Q: Which surface of the target does this antibody cover?

A: It lies across a largely acidic face of ribosomal protein eL18 from Methanopyrus kandleri, spanning the ends of two helices and the neighbouring strands and loops. All structures and effects on binding described here are computed predictions, not laboratory measurements.

Q: The target sequence is: MTWAPTGPTNVELRKLIRDLKKAACEYNAPVWRDVAERLSRPRRQRAEVNVGKLDGLARRGVIQEEETVLVPGKVLGDGVITQPLRVAAWRFSRTARMKIEAAGGECLTIRELLEENPEGSYIRIIE

The starting Fv is: VH: QVQLQESGPGLVKPSETLSLTCTVSGFSQPFYPGHWVRQAPGKGLEWLGVITIVGWTEYNTPFTSRLTISVDTSKNQFSLKLSSVTAADTAVYYCAREYSRYFDHWGQGTLVTVSS VL: EIVLTQSPDFQSVTPKEKVTITCRASQSVIYFLHWYQQKPDQSPKLLIKHASILVSGIPSRFSGSGSGTDFTLTINSLEAEDAATYYCQQSRRRRVTFGQGTKLEIK

The predicted pose of the binder on its target:
């Protein structure tokens, strides 16, 4: 048996990965293929990003105001966030969601972002 | 159900400061940015500025020297002060709540007249 | 500053007809374009968010389309209660702007 038919065991994650690959082809949007590949990694190798890092990147101008941040993994609550950011991720800790929303930002699932912005424009992947 | 209500004086003398408060009510809420928008009689909508619960603000460029927006989280209120007013500042003033970059709830508006 | 220009400024319309209002942005707003209805002496009411998504509770005769710089609000079978002024609004930038408005009246 080769490696190929196995991947993430979570049904919803597998459906998301499939839909991202499909959207990458349909909309000629390589960002969705990139996200799908990152989410296909073993759970321990997926991104875990604290809100403090996102805030630092935004304050330094790395994240532009029209961009949506995409974390292909989990956003965690350590640090301070001082400005509104639109953040999409597979998961958010409760603390991360509270901090992002309190600063006037938005927490999206990756599926919600795909439905809103299928062409994948102005997405900044952070891990 | 979220509700917004503007309050403050309806008449302000020229050169003085216009001051309004928006009170937000409703269950379990107020992590959303608060906006001020005005509408001169017979004219269109003009965005003034925004504040978040953490005190982050952005102002429309013509107003940056005259406008201050503040928040009082203990009262679920945010406020507007516009200094050095003239007759051109006569308008209906609305507060609005932002969600996902659109305004999903608006106050009823309050008319402020600048007159001697 | 991103300028939004609506067309037409004013239109007198017959009930049951299809009405189209356009909004053109001076630079791309991607999909961050929203439509509001304002009846006389009332506050604005959100109709369409993110260019094309109908807000819950808004009649299905309203629809929105477009991306980038050219957007359209359509009322597929106008009703008398739709007499109002309509505004587009962009939020690609944190400094929000509105179109100048389109007033619809019933013949």
């Amino acid at each position: 048996m080769t490696w190929a038919p196995t991947g993430p065991t979570n049904v919803e994650l597998r459906k998301l990965i499939r839909d991202l690959k499909k959207a990458a082809c349909e909309y000629n949007a390589p960002v969705w293929r990139d996200v799908a590949e990152r989410l296909s990694r073993p759970r321990r190798q997926r991104a875990e990003v604290n809100v403090g890092k996102l805030d630092g990147l935004a304050r330094r101008g790395v994240i532009q105001e029209e961009e949506t941040v995409l974390v292909p993994g989990k956003v965690l609550g350590d640090g301070v966030i001082t400005q509104p950011l639109r953040v999409a991720a597979w998961r958010f800790s409760r603390t991360a969601r509270m901090k992002i929303e309190a600063a006037g930002g938005e927490c999206l699932t990756i599926r919600e972002l795909l439905e809103e912005n299928p062409e994948g424009s102005y997405i900044r992947i952070i891990e | 159900q979220v509700q917004l209500q503007e309050s403050g004086p309806g008449l302000v003398k020229p050169s003085e400061t216009l001051s309004l408060t928006c009170t937000v009510s409703g269950f379990s809420q107020p992590f959303y940015p608060g906006h001020w928008v005005r509408q001169a009689p017979g004219k269109g909508l003009e965005w003034l500025g925004v504040i978040t619960i953490v005190g982050w603000t952005e102002y429309n460029t013509p107003f940056t020297s005259r406008l201050t927006i503040s928040v009082d989280t203990s009262k679920n209120q945010f406020s507007l002060k516009l200094s050095s007013v003239t007759a051109a500042d006569t308008a209906v003033y609305y507060c609005a709540r932002e969600y996902s970059r659109y305004f999903d709830h608006w106050g009823q508006g309050t008319l402020v007249t600048v007159s001697s | 500053e991103i300028v939004l220009t609506q067309s037409p400024d004013f239109q007198s319309v017959t009930p049951k007809e299809k009405v189209t209002i356009t909004c053109r942005a001076s630079q791309s707003v991607i999909y961050f374009l929203h439509w509001y209805q304002q009846k006389p002496d009332q506050s604005p009411k959100l109709l369409i968010k993110h260019a094309s998504i109908l807000v819950s509770g808004i009649p299905s005769r309203f629809s929105g389309s477009g991306s980038g710089t050219d957007f359209t609000l359509t009322i597929n079978s106008l009703e008398a209660e739709d007499a109002a002024t309509y505004y587009c609004q962009q939020s690609r930038r944190r400094r929000v702007t509105f179109g100048q408005g389109t007033k619809l009246e019933i013949k």

How do they meet?

A: Numbering is sequential along each chain. HC and LC mark the antibody's heavy and light chains, and unprefixed residues belong to the target. The first two heavy loops cover a helix end, Glu101 to Gly104, while HC Ser100 hydrogen-bonds to Glu106. The light chain reaches Glu65, Glu66, Arg86, Glu116 and Tyr122. Each round mutates the parent sequence, meaning the best design so far.

Q: What do LC I53R and LC R94L do in round 1?

A: They are predicted to be neutral, so the parent stays. In CDR-L3, leucine still rests against Glu65 but gives up arginine's salt bridge there and its hydrogen bonds to Gln83 and the Pro84 backbone. LC Arg53, in CDR-L2, only grazes Glu116.

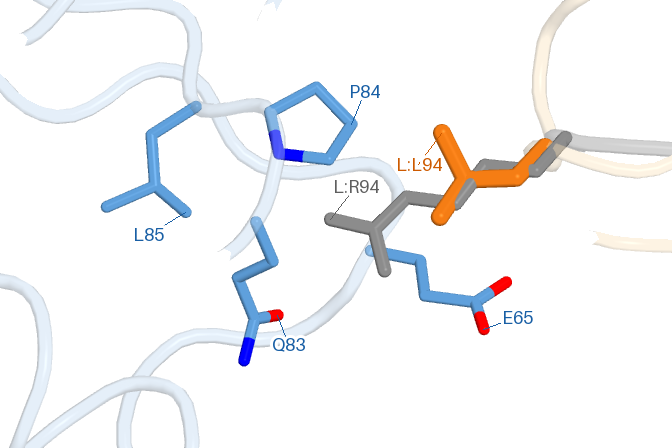
LC R94L is shown near Glu65, Gln83 and Pro84, with the old side chain gray, the new one orange and target residues blue. These views use one predicted model apiece and draw its polar contacts as dashes; the text follows the consensus of the predictions, so the two can differ.

Q: Round 2 pairs HC S100T with LC I53R. What happens?

A: The pair is predicted to be severely damaging. HC Ser100, in CDR-H3, hydrogen-bonds to Glu106 in the parent, but the mutant cannot be placed reliably, leaving no new contacts to explain the loss.

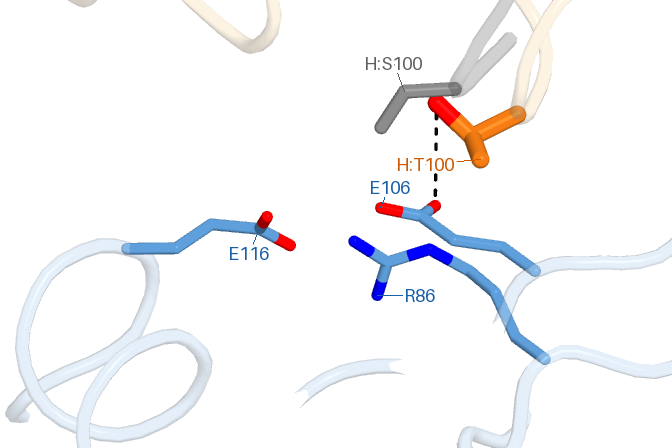
HC S100T is shown with Arg86, Glu106 and Glu116.

Q: And HC P33R with HC S100T in round 3?

A: This is expected to help, and it becomes the parent sequence. In CDR-H1, proline merely leans on Gly104, whereas arginine hydrogen-bonds to the backbone of Gly104 and Gly105. Glycines leave their backbone accessible, which plausibly suits a long hydrogen-bond donor. The antibody shifts, and HC Thr100 sits against Leu108 in place of serine's bond to Glu106. Neither mutation can take sole credit.

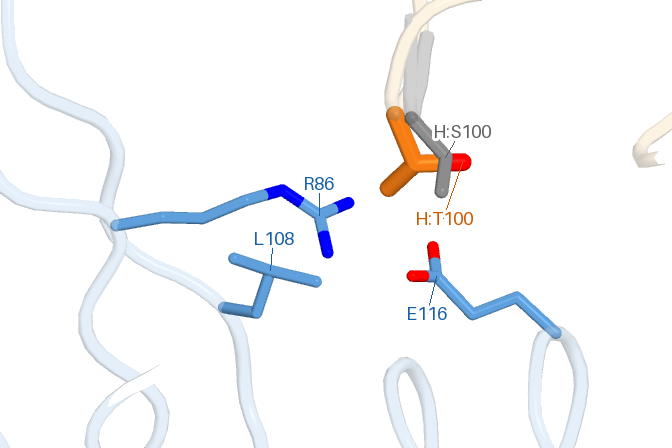
HC S100T appears with Arg86, Leu108 and Glu116, the old binder overlaid on the new pose.

Q: How do LC S52K and LC R94L fare in round 4?

A: They are predicted to be tolerated, without gain, and are not kept. Neither position has a steady contact in this parent. LC Lys52 adds a salt bridge to Glu119, and LC Leu94 brushes Gly104. The new ion pair may barely repay the cost of displacing water.

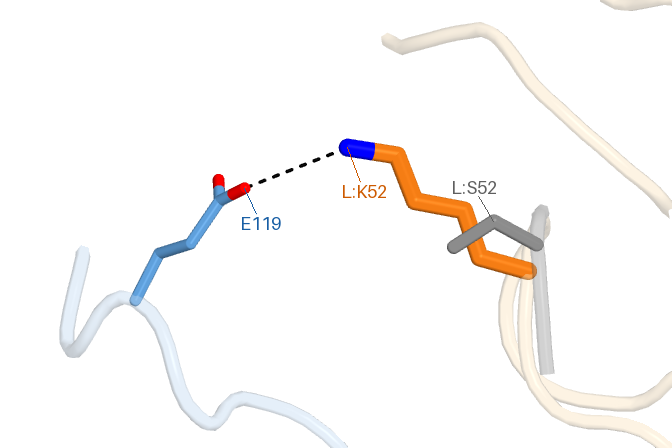
LC S52K is shown beside Glu119.

Q: What about HC R33N and LC F32H in round 5?

A: The calculation disfavors them. Asparagine, probably too short, loses the bonds to Gly104 and Gly105. In CDR-L1, histidine only skims Arg86, where phenylalanine lies against it. Either loss could matter.

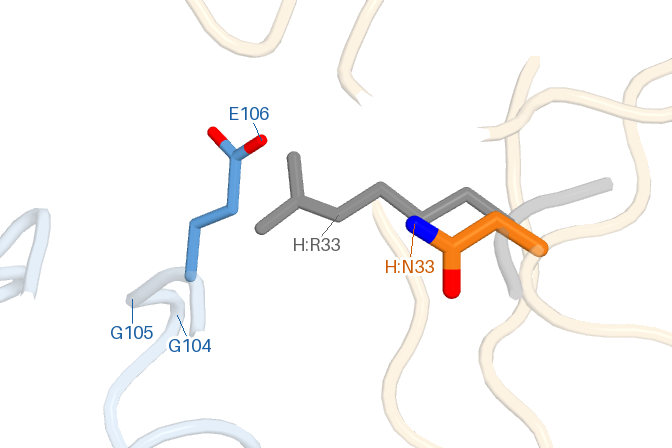
HC R33N is shown with Gly104, Gly105 and Glu106.

Q: Round 6 brings HC V54R and LC I30N. What is the result?

A: They are expected to hurt badly. In the parent, HC Val54 of CDR-H2 covers Glu101 and Ala102, while LC Ile30 meets Glu66 and Tyr122. Making both polar may spoil that packing, but the mutant yields no trustworthy structure to check.

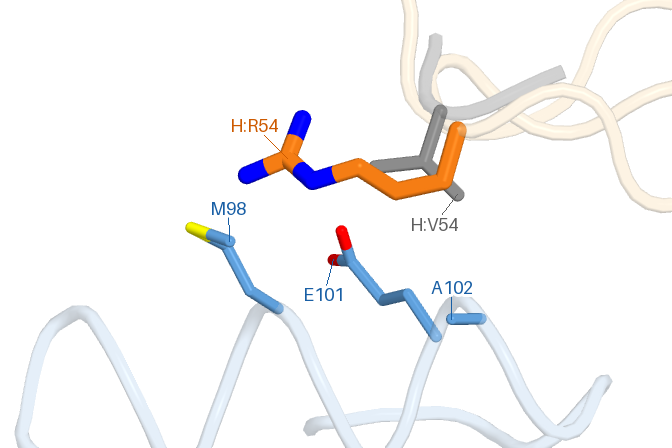
HC V54R is shown near Met98, Glu101 and Ala102.

Q: And round 7, HC V54H with HC R101Y?

A: These are predicted to diminish binding sharply. Histidine trades valine's Ala102 contact for Met98 and a hydrogen bond to Glu101. Tyrosine still touches Glu106 but cannot form arginine's salt bridge with it, and LC Arg92 loses its bridge to Glu65. The lost charge pairing may outweigh the additions.

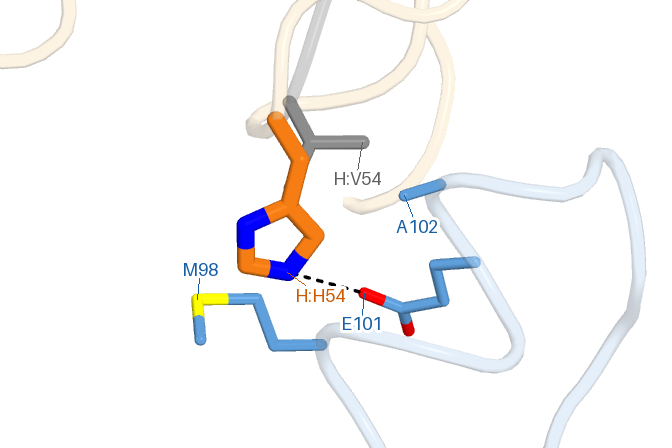
HC V54H appears alongside Met98, Glu101 and Ala102.

Q: What follows from HC R33K and HC T100S in round 8?

A: They are strongly disfavored by the calculation. Lysine rests on Pro84 and Gly104 without arginine's backbone bonds, serine leaves Leu108 to bond with Glu106 again, and the antibody moves. Positive charge alone may be no substitute for arginine's branched set of donors, though both mutations could contribute.

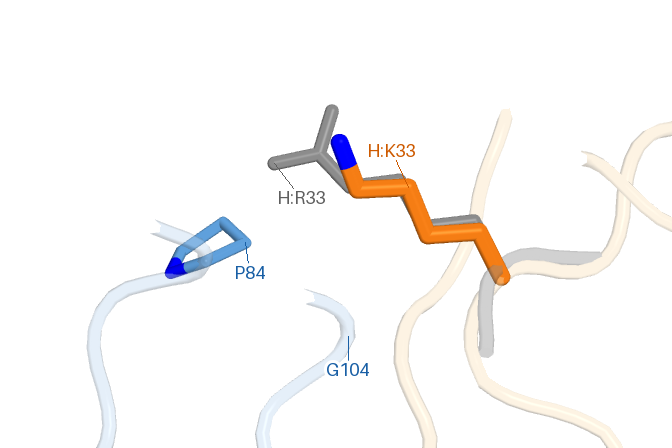
HC R33K is shown with Pro84 and Gly104, the old binder overlaid on the new pose.

Q: Round 9 has HC R33S and LC I53H. How does it go?

A: It is predicted to be highly deleterious. Serine no longer reaches the two glycines, and histidine loses isoleucine's contact with Glu116. The antibody also settles differently, breaking the hydrogen bond from HC Tyr99 to Glu112.

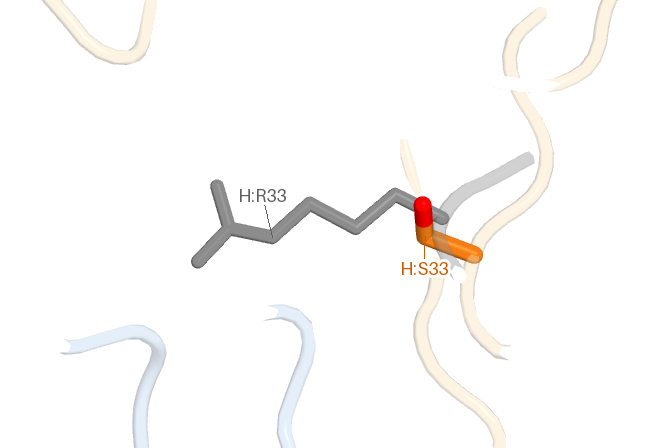
HC R33S is shown with the old binder superimposed on the new pose.

Q: What do HC Y32K and HC V54K do in round 10?

A: They are expected to hurt greatly. HC Tyr32 has no steady contact, but lysine there lies near Arg97, where repulsion is likely. HC Lys54 loses valine's hold on Glu101 and Ala102. The binding position changes, and HC Arg33 lets go of the glycine backbone.

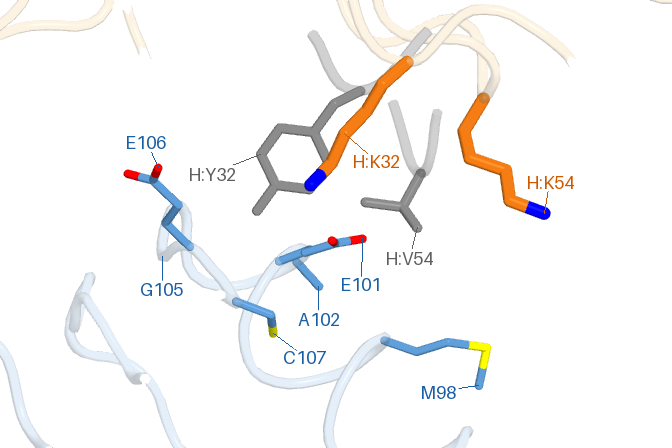
HC Y32K and HC V54K are shown with Met98, Glu101, Ala102 and Glu106.

Q: And HC R33Q plus HC W56L in round 11?

A: The pair is predicted to diminish binding. Glutamine keeps the bond to Gly104 but not Gly105, and leucine lies on Gln83 where tryptophan covers Gly104. As the antibody shifts, CDR-H3 loses contacts with Arg86, Glu106 and Glu112, apparently more than new contacts at the helix end can offset.

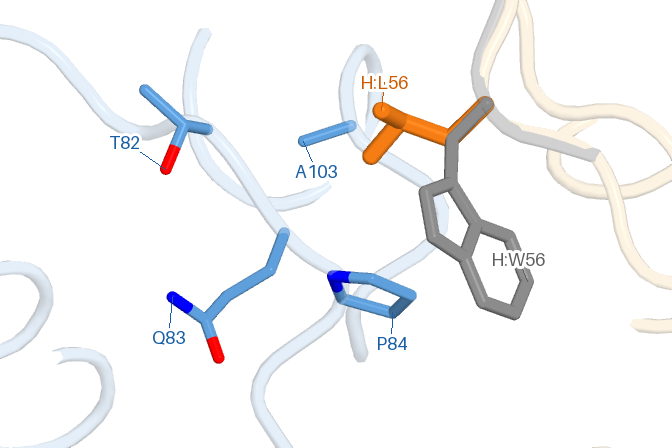
HC W56L appears with Gln83, Pro84 and Ala103, the old binder overlaid on the new pose.

Q: Round 12 combines HC W56N and HC R101Y. What then?

A: The calculation heavily disfavors it. The mutations remove the ring covering Gly104 and the charge paired with Glu106. Both are plausible causes, but no dependable arrangement emerges for the mutant.

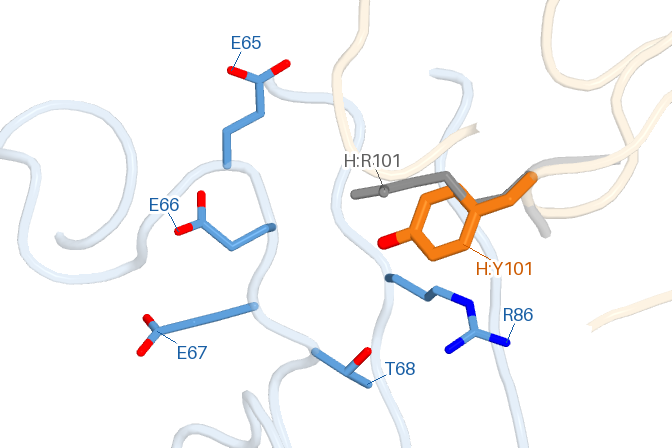
HC R101Y is shown with Glu65, Glu66 and Arg86, the old binder overlaid on the new pose.

Q: What about LC R92K and LC R93N in round 13?

A: They are predicted to be neutral, and the parent stands. Both arginines' salt bridges to Glu65 vanish without replacement, suggesting they are dispensable. HC Arg33 also loses its backbone bonds, and the contacts do not clearly explain why that costs nothing here.

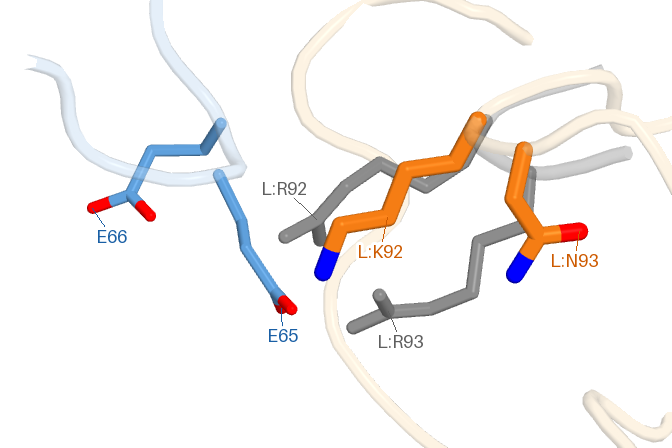
LC R92K and LC R93N are shown near Glu65 and Glu66.

Q: How do LC I53R and LC R92N do in round 14?

A: They are slightly favored by the calculation, and both enter the parent sequence. LC Arg53 lies against Pro118 in place of isoleucine's contact with Glu116, while LC Asn92 gives up the bridge to Glu65. Arginine may suit the acidic surroundings of Pro118, but it brings no gain in the pairings of rounds 1 and 2, so the cause is uncertain.

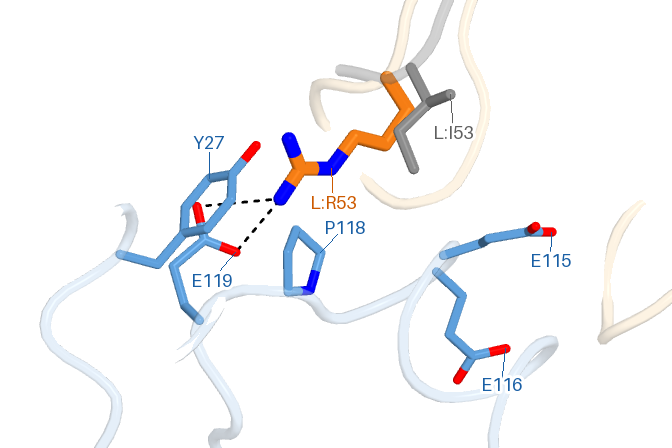
LC I53R is shown with Glu115, Glu116, Pro118 and Glu119.

Q: Round 15 makes HC W56Y and LC I30E. What is the effect?

A: They are predicted to be deleterious. Both keep their predecessors' partners, Gly104 for tyrosine and Glu66 and Tyr122 for glutamate. However, an acid beside Glu66 probably meets repulsion, and HC Arg33 loses its bonds to the glycines.

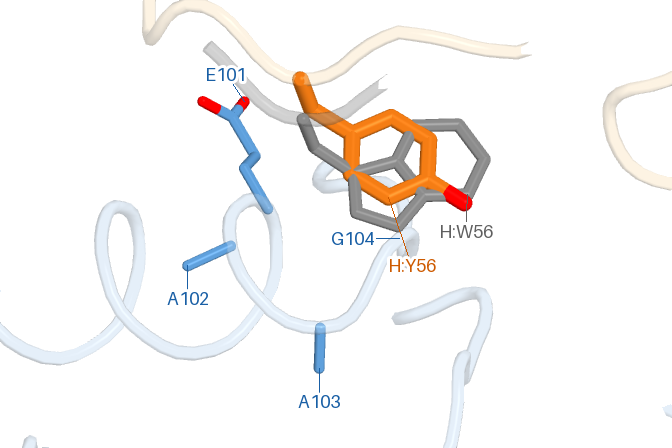
HC W56Y is shown with the stretch from Glu101 to Gly104.

Q: And HC Y32F with HC V54L in round 16?

A: These are expected to hurt. Phenylalanine loses tyrosine's faint contacts with Glu101, Glu106 and Cys107. Leucine keeps valine's partners and adds Met98, yet HC Arg33 loses its Gly105 bond. The extra bulk or the missing hydroxyl may disturb the fit.

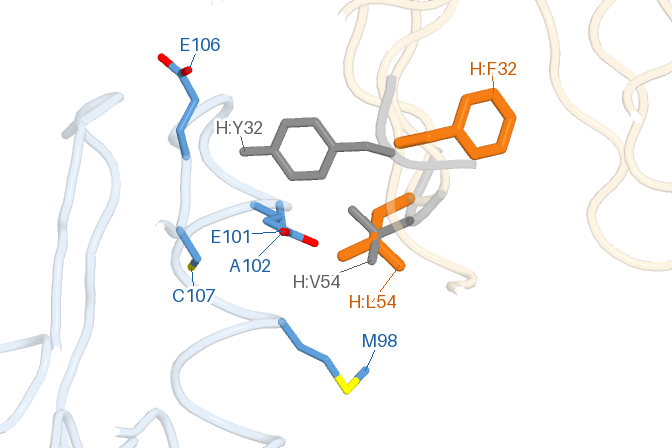
HC V54L and HC Y32F appear with Met98, Glu101, Ala102, Glu106 and Cys107.

Q: What do HC Y32K and LC R94T give in round 17?

A: They are predicted to be tolerated, leaving the parent unchanged. Lysine replaces tyrosine's glancing contacts with a salt bridge to Glu112, and threonine grazes Gly104 where arginine grazes Pro84. HC Y32K is therefore not always harmful, which casts suspicion on HC V54K in round 10.

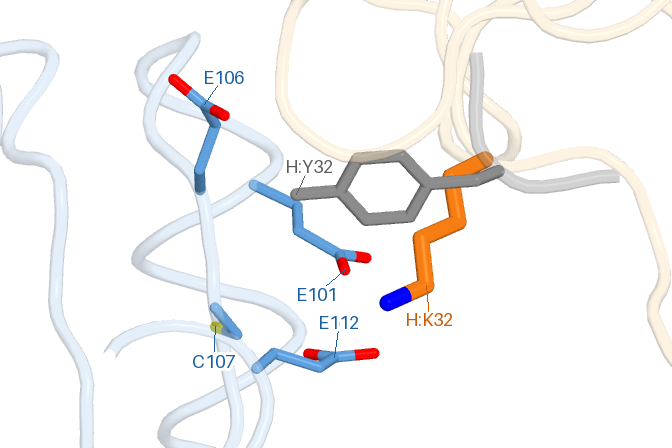
HC Y32K is shown with Glu101, Glu106, Cys107 and Glu112.

Q: Round 18 pairs HC T52N with LC R94L. What happens?

A: The pair is predicted to boost binding and becomes the parent sequence. In CDR-H2, threonine hardly reaches Glu101, whereas asparagine's longer amide side chain hydrogen-bonds to its backbone. LC Leu94 merely swaps a faint contact with Pro84 for one with Gly104. Since LC R94L also appears in two neutral rounds, the new bond is the likelier cause, though HC T52N is never tried alone.

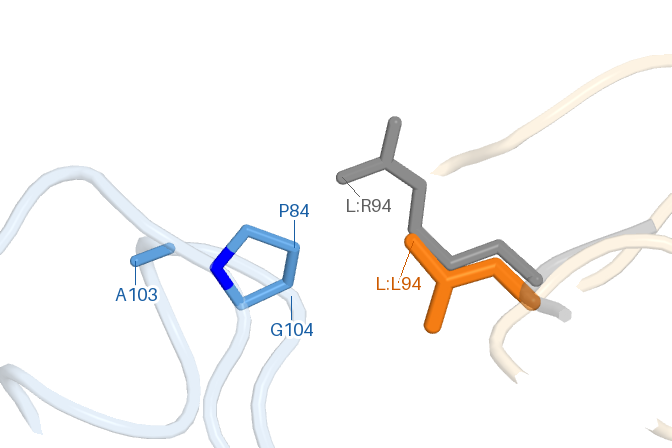
LC R94L is shown near Pro84, Ala103 and Gly104.

Q: Which design comes out best overall?

A: The round 18 design, which is predicted to bind far better than the start. It carries HC P33R, T52N and S100T with LC I53R, R92N and R94L.

Its sequence is: VH: QVQLQESGPGLVKPSETLSLTCTVSGFSQPFYRGHWVRQAPGKGLEWLGVINIVGWTEYNTPFTSRLTISVDTSKNQFSLKLSSVTAADTAVYYCAREYTRYFDHWGQGTLVTVSS VL: EIVLTQSPDFQSVTPKEKVTITCRASQSVIYFLHWYQQKPDQSPKLLIKHASRLVSGIPSRFSGSGSGTDFTLTINSLEAEDAATYYCQQSNRLRVTFGQGTKLEIK

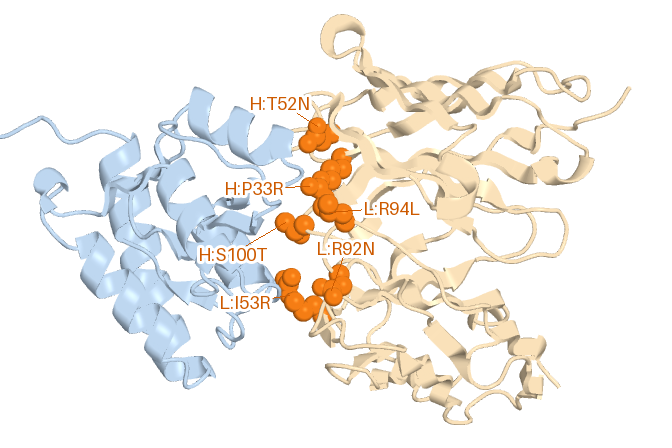
The whole final complex is shown with the target pale blue, the binder pale orange and side chains that differ from the start as orange spheres.

Q: So what does this target want from a binder?

A: The predictions favor hydrogen-bond donors that reach the backbone at the helix end: HC Asn52 for Glu101, and HC Arg33 for Gly104 and Gly105, the latter paired with HC Thr100. Every design replacing that arginine fares worse, although each has a second mutation. Nearby, they favor compact, nonpolar HC Val54 on Glu101 and Ala102, the broad ring of HC Trp56 on Gly104, and positive HC Arg101 against Glu106, despite its closeness to Arg86.

Around the other helix, tyrosines supply the favored hydrogen bonds, from HC Tyr32 and HC Tyr99 to Glu112 and from LC Tyr31 to Glu116 and Asn117, while LC Arg53 reaches the Glu115 backbone. Nonpolar LC Ile30 covers Glu66 and Tyr122, and LC Phe32 covers Arg86.

The predictions argue against combinations that enlarge or charge HC Val54, remove the charge of HC Arg101, or make LC Ile30 polar. Nor does this acidic surface reward every positive charge: salt bridges to Glu65 and Glu119 come and go with little predicted effect.